User: The target is a Flavobacterium peptidylprolyl isomerase, or possibly one domain of it: MKKILLLFVLFLGFSINASAQEINIEKGLNRTEMLKGVEEVATFLKIDANLKNAFTQLVDMRLEALSNAATTEEKKKINEKFNRKVLSGLTEAQRVQLKNNKAMYKKVIVE
The starting design is a 73-residue minibinder: SEEEEEEDSEETVRKLREKLKKFVEEYGTPEMKAEWEKVKNSGGKKLRLFILYIPINFKKNDEELEEVIEAAA

In silico complex, binder last:
Amino acid sequence: MKKILLLFVLFLGFSINASAQEINIEKGLNRTEMLKGVEEVATFLKIDANLKNAFTQLVDMRLEALSNAATTEEKKKINEKFNRKVLSGLTEAQRVQLKNNKAMYKKVIVE
Amino acid sequence: SEEEEEEDSEETVRKLREKLKKFVEEYGTPEMKAEWEKVKNSGGKKLRLFILYIPINFKKNDEELEEVIEAAA
């Protein structure tokens, strides 16, 4: 069934591929890769364990919310909210550091 | 991480605290209010940490939570 399930995803992907973001979200948003991004950003910004733990929990909350979303537009709204929440946990200085490194920024900000 | 309380501006912290207080008063569960009492006079770092644990409720408190997040970001 894995091959057949993959084919169904590809067919749905034509309408979802119009916003490529959903396919990239599914491929780029698996839990392992997102947690790796949190670790990298935490090291980069030298955030403490409490903030890192909060970001880790936000990964799980984001993925759960996305799994309940029915449309691409709903998924985009969900990602926008979680992105803003991540940024709200950072100070102004930390946000400047993060925005000055686009590769690092994209590890925790889902566009 | 210890000394880099680096500080949001005093204005930012004051606005954030005000928005959080309003949110917790209107929508906070007893548990959230208890946690708020522990951090309400804290600096920006702890206030921001508190924001991260507020559940996102896409149907109930979305607009008010967005105001808090906008003040923080």
């Amino acid at each position: 069934m894995k091959k057949i399930l993959l084919l169904f995803v590809l067919f749905l992907g034509f309408s979802i591929n119009a916003s490529a973001q959903e396919i990239n979200i599914e491929k780029g948003l698996n839990r392992t890769e997102m947690l790796k991004g949190v670790e990298e950003v935490a090291t980069f910004l030298k955030i403490d364990a409490n903030l890192k733990n909060a970001f880790t929990q936000l990964v799980d909350m984001r993925l759960e919310a996305l799994s309940n979303a029915a449309t691409t537009e709903e998924k985009k709204k969900i990602n926008e909210k979680f992105n803003r929440k991540v940024l709200s946990g950072l100070t102004e200085a930390q946000r400047v550091q993060l925005k000055n490194n686009k590769a690092m920024y994209k590890k925790v900000i889902v566009e | 991480s210890e000394e880099e309380e680096e500080e949001d501006s005093e204005e930012t912290v004051r606005k954030l605290r005000e928005k959080l207080k309003k949110f917790v008063e209107e929508y906070g569960t007893p548990e959230m209010k208890a946690e708020w009492e522990k951090v309400k006079n804290s600096g920006g770092k702890k206030l921001r940490l508190f924001i991260l644990y507020i559940p996102i409720n896409f149907k109930k408190n979305d607009e008010e939570l967005e105001e808090v997040i906008e003040a923080a970001a």
Where do they meet?

Expert: The binder's fourth and fifth helices lie against two largely helical stretches of the target, D48 to M61 and I78 to R95. The site mixes hydrophobic residues such as L51, A54 and F55 with positively charged K81, R84 and K85. All structures and binding effects here are computed, not measured.

User: What happens in the first round, with binder edits F58M and A72S?

Expert: F58 rests against the target's I78 and K81, while A72 sits on S88 and hydrogen-bonds to R95 through its backbone. The pair is predicted to diminish binding sharply. No reliable bound arrangement emerges, and either edit could be responsible.

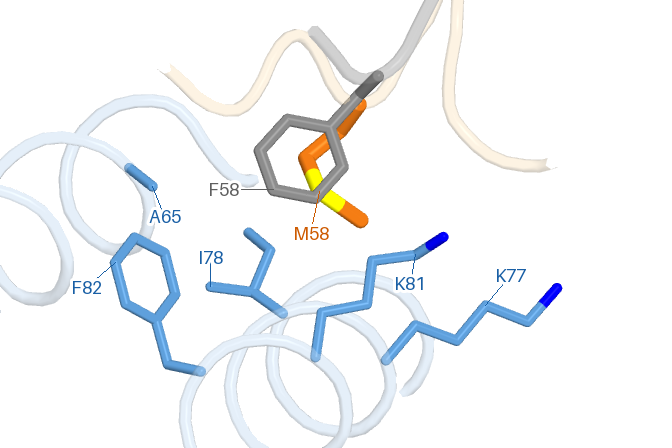
F58M near target I78 and K81, with the old side chain gray, the new one orange and target residues blue. In every panel, a dashed line is a polar contact in that particular model; only those that persist from model to model count as bonds in the text.

User: What about D8E with L52F?

Expert: D8, in a loop, grazes the target's T91 and E92. L52, in helix 4, nestles among A54, F55, K85 and G89. The predicted effect is strongly negative, with no dependable placement of the binder. Phenylalanine may crowd that spot, but this round cannot separate the edits.

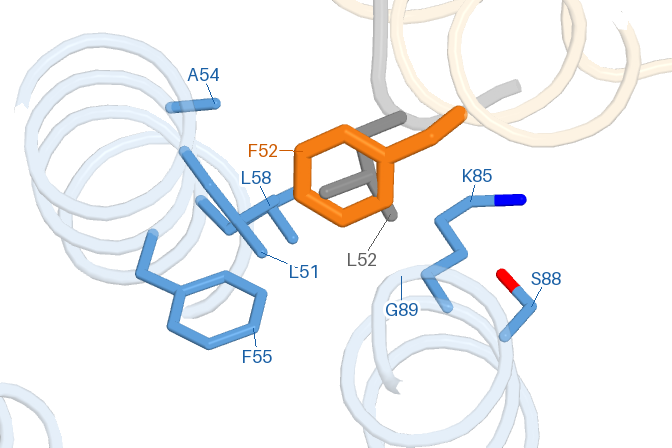
L52F among target A54, F55, K85 and G89.

User: And Y53L?

Expert: The binder's Y53 hydrogen-bonds to the target's N53 and leans on A54 and Q57. This variant ranks far worse. Leucine only brushes Q57 and K85, and the binder shifts, probably because it lacks tyrosine's broad ring and hydroxyl.

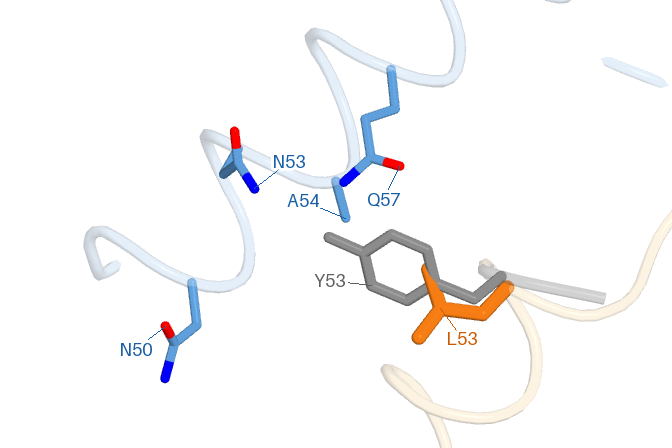
Y53L beside target N53, A54 and Q57.

User: How do S1W and E70Q fare together?

Expert: S1 has no stable target contact, while E70, in helix 5, forms a salt bridge with the target's R84. The design ranks worse. Neither new residue holds the target, and the binder moves. The lost charge pair is a plausible cause, though tryptophan could contribute.

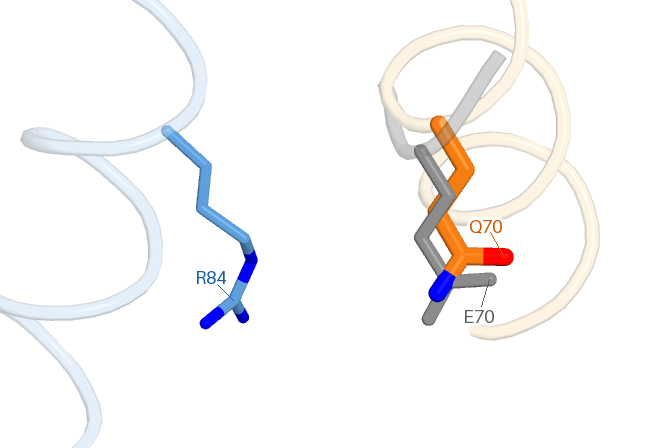
E70Q near target R84.

User: What does I56S do?

Expert: I56, in helix 4, lies against the target's K81, F82 and K85. The predicted effect is negative. Serine hydrogen-bonds to K85 in a shifted pose, which apparently does not make up for the lost hydrophobic packing.

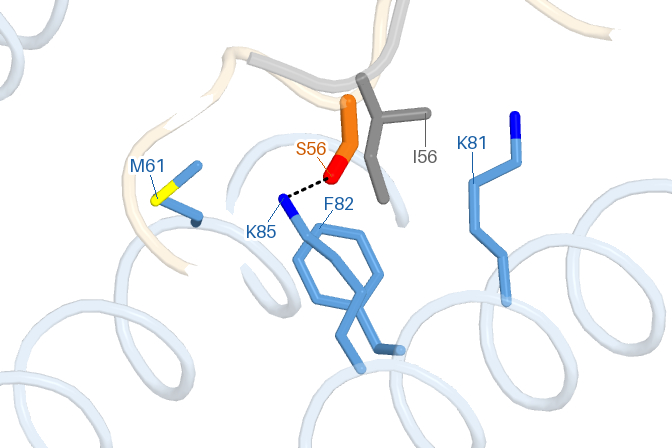
I56S with target K81, F82 and K85.

User: And L49N with L52Y?

Expert: L49 covers the target's N50 and L51, and L52 occupies the patch around A54 and F55. Together the edits are predicted to diminish binding greatly, leaving no trustworthy pose. Both bring polar groups to a hydrophobic contact and tyrosine adds bulk, so either could be at fault.

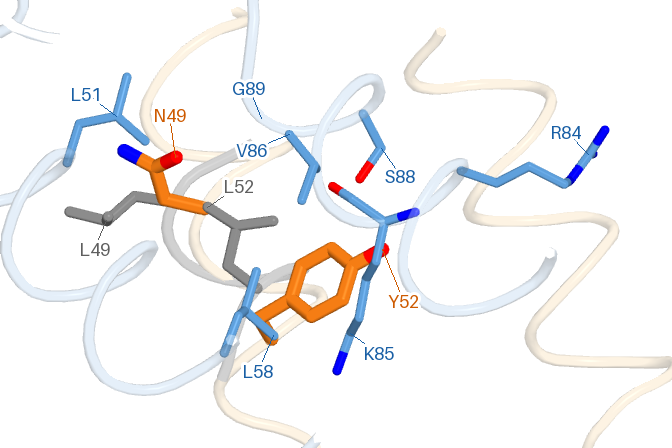
L52Y and L49N near target L51, K85 and G89.

User: What about E6K?

Expert: E6, in helix 1, only skims the target's T91. The edit is predicted to boost binding, and it is carried forward. K6 hydrogen-bonds to T91 through its backbone. Since that bond does not use the side chain, the charge reversal may help indirectly, by changing how this segment sits.

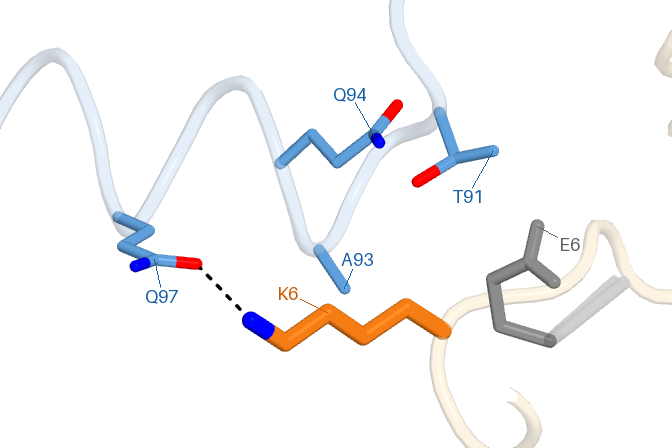
E6K near target T91, A93 and Q94.

User: On that background, what do D8E and R48Q do?

Expert: D8 lightly touches the target's T91. R48, in helix 4, hydrogen-bonds to the backbone of S88 and L90 and lies across G89 and L90. The result ranks far worse than the best design so far. E8 has no lasting contact, Q48 keeps only the S88 bond, and the binder shifts. Arginine's reach and multiple hydrogen-bond donors probably suit this backbone, though D8E may share the blame.

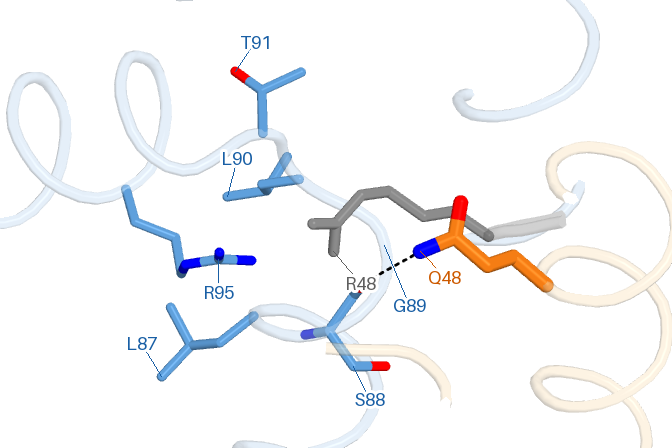
R48Q beside target S88, G89 and L90.

User: And E3Y?

Expert: E3, in helix 1, makes no consistent target contact. Predicted binding is essentially unchanged, so the edit is not kept. Tyrosine also stays clear of the target, which likely explains the indifference.

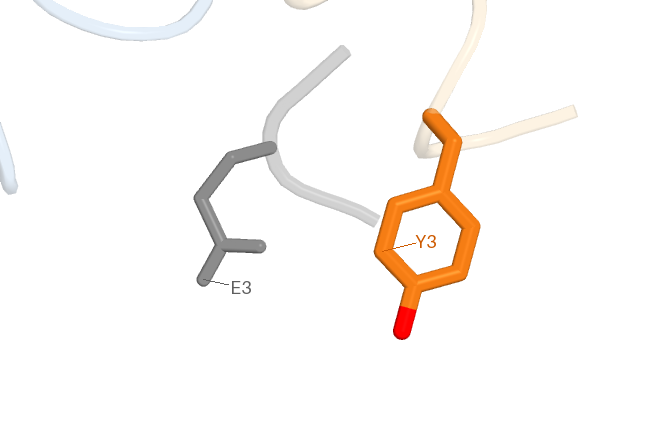
E3Y, with no target residue close enough to draw.

User: How does E66Q compare?

Expert: In the best design so far, E66 of helix 5 forms a salt bridge with the target's R84. The predicted effect is negative. Glutamine still hydrogen-bonds to R84, suggesting that the charge itself matters here.

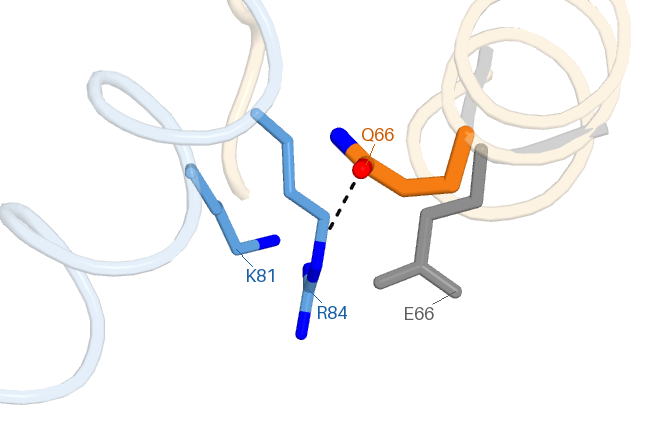
E66Q near target K81 and R84.

User: What about K45E?

Expert: K45, in helix 4, makes a salt bridge with the target's D48. The variant ranks far worse. Glutamate puts one negative charge beside another, so repulsion is the likely cause, and the binder's R48 also stops packing on L90.

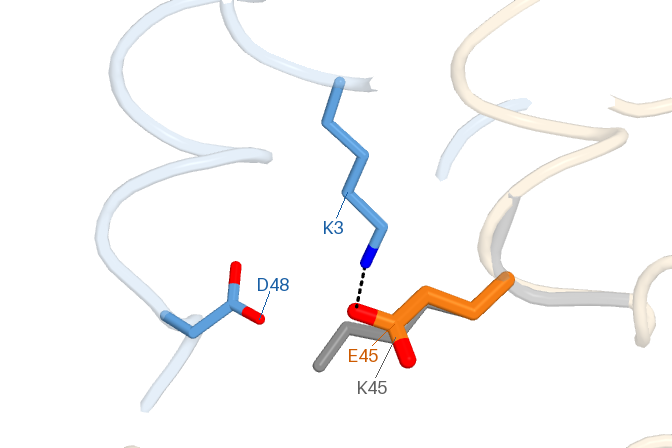
K45E with target D48 and K3.

User: And I51V?

Expert: I51, also in helix 4, has only glancing contact with the target's K85 and S88. The edit is predicted to diminish binding steeply. V51 bonds to K85 through its backbone, but the pose changes and the binder's R48 loses its bonds to S88 and L90. Isoleucine may help position the helix.

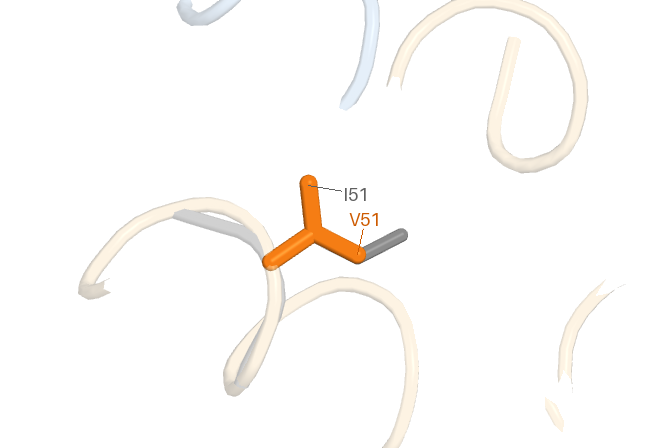
I51V, with no target residue near enough to show.

User: What does L52F do alone?

Expert: L52 fits among the target's A54, F55, K85 and G89. The predicted effect is heavily negative, and no credible complex forms. This edit is therefore enough on its own. All the variants with an aromatic ring here lose their pose, which suggests too little room.

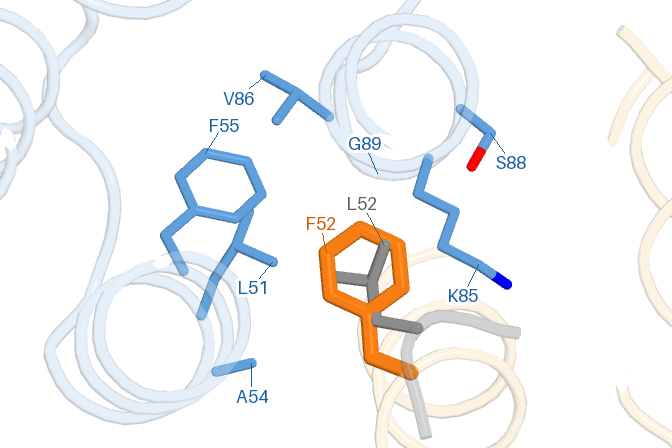
L52F amid target A54, F55, K85 and G89.

User: How about E7N with A73Q?

Expert: E7, in helix 1, grazes the target's T91, and the terminal A73 hydrogen-bonds to R95 through its backbone. The pair ranks better, and both edits join E6K. N7 has no steady contact, while Q73 retains the R95 bond and adds one to the backbone of R84. That added bond may help, but neither edit is tested alone.

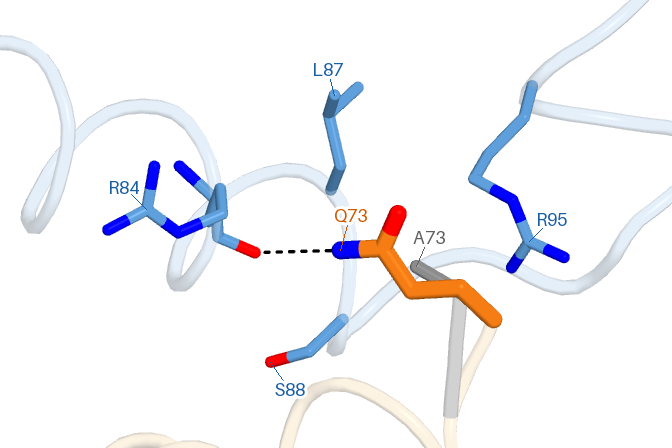
A73Q near target R84, S88 and R95.

User: And A71V?

Expert: A71, in helix 5, has no regular contact with the target. The edit is predicted to diminish binding substantially. Valine makes none either, so contacts do not explain this, although its branched side chain is generally less suited to helices.

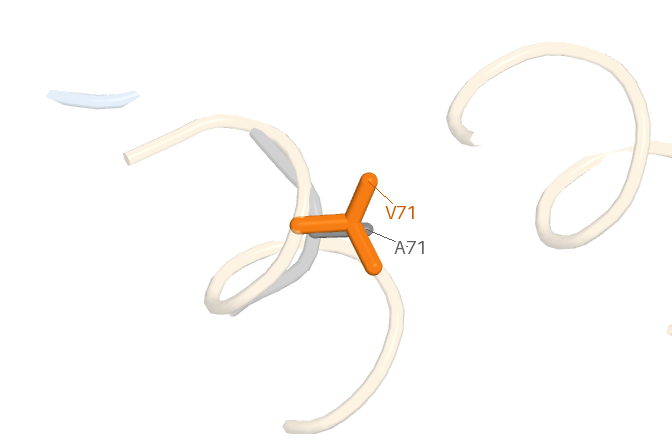
A71V, with no target residue in drawing range.

User: What follows from K59P?

Expert: K59 sits in the loop between helices 4 and 5, without a stable target contact. The design ranks far worse. Proline makes no contact either, but the binder shifts, its R48 lets go of L90, and its A72 loses the bond to R95. A stiffer loop may misalign the helices.

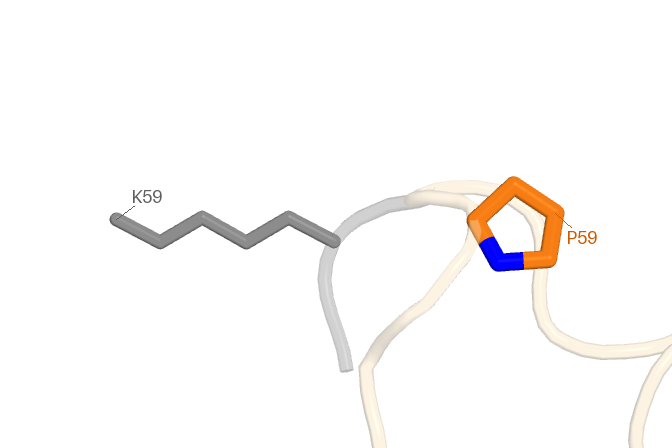
K59P, with no nearby target residue to draw.

User: And Y53F?

Expert: In the best design so far, Y53 packs against the target's A54 and Q57. The predicted effect is strongly negative. Phenylalanine keeps both contacts, yet the binder's R48 and L52 lose some of theirs. Both replacements for Y53 lack its hydroxyl, which may matter, but it has no steady bond to the target at this stage, so the reason is uncertain.

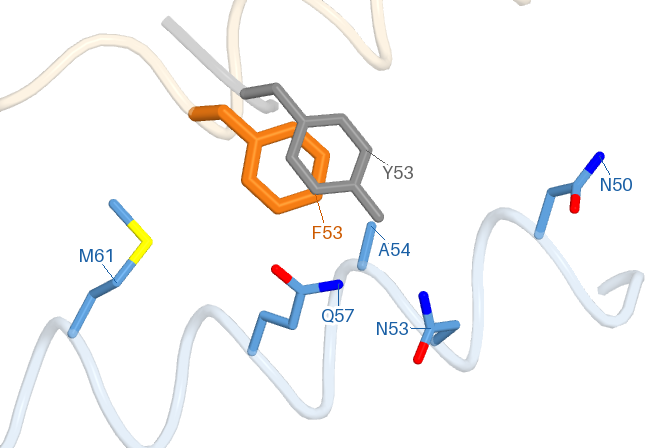
Y53F beside target N53, A54 and Q57.

User: What about P55A?

Expert: P55, within helix 4, just brushes the target's K85. The edit is predicted to boost binding greatly and is kept. Alanine packs against K85, and the binder resettles, bringing its D8 against T91 and E92. Some contacts disappear, including K45's salt bridge to the target's D48. Alanine restores the backbone NH that proline lacks, probably allowing a more regular helix.

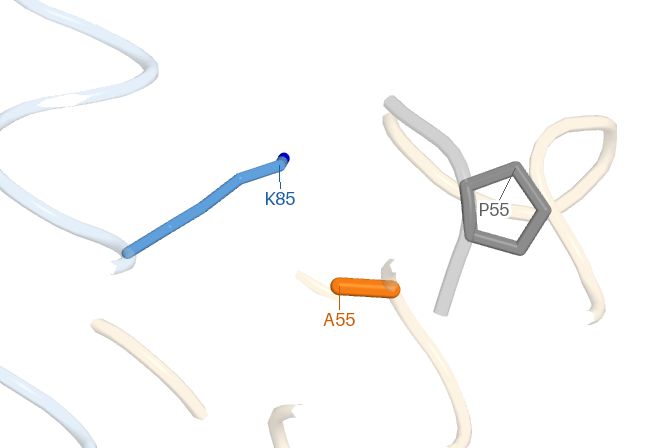
P55A next to target K85.

User: Which design comes out best overall?

Expert: The one carrying E6K, E7N, P55A and A73Q, which ranks far better than the start and has a confidently predicted interface.
Its sequence is: SEEEEKNDSEETVRKLREKLKKFVEEYGTPEMKAEWEKVKNSGGKKLRLFILYIAINFKKNDEELEEVIEAAQ

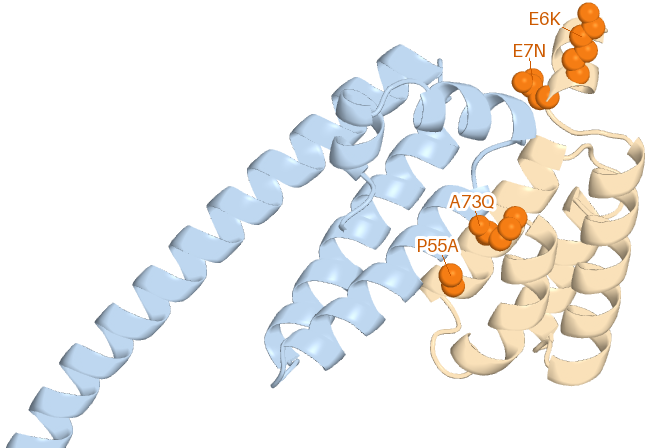
The final complex, with the target pale blue, the binder pale orange and side chains that differ from the start as orange spheres.

User: What does this target want from a binder?

Expert: The predictions favor a hydrophobic core on helix 4. Binder L52 fills the patch at the target's A54, F55, L58 and G89, flanked by L49 against L51 and by I56, which ends up against A54, Q57 and M61. Alanine suits position 55, and isoleucine at 51 and tyrosine at 53 outperform the replacements tried.

Around that core, they favor arginine at 48 to bond with the target's S88 and L90 backbone, and acidic residues on helix 5, with E66 facing R84 and D62 facing K85. I69 and A72 pack on S88, and Q73 bonds to R84 and R95. At the other edge, the binder's N7, D8, S9 and T12 meet the target's T91 to A93, while lysine is preferred to glutamate at 6 and 45.

They disfavor aromatic rings at 52, serine at 56, loss of the charge at 66, proline at 55 or 59, and valine at 51 or 71. Even positions that hardly touch the target can strongly affect predicted binding, probably by setting how the contact helices sit.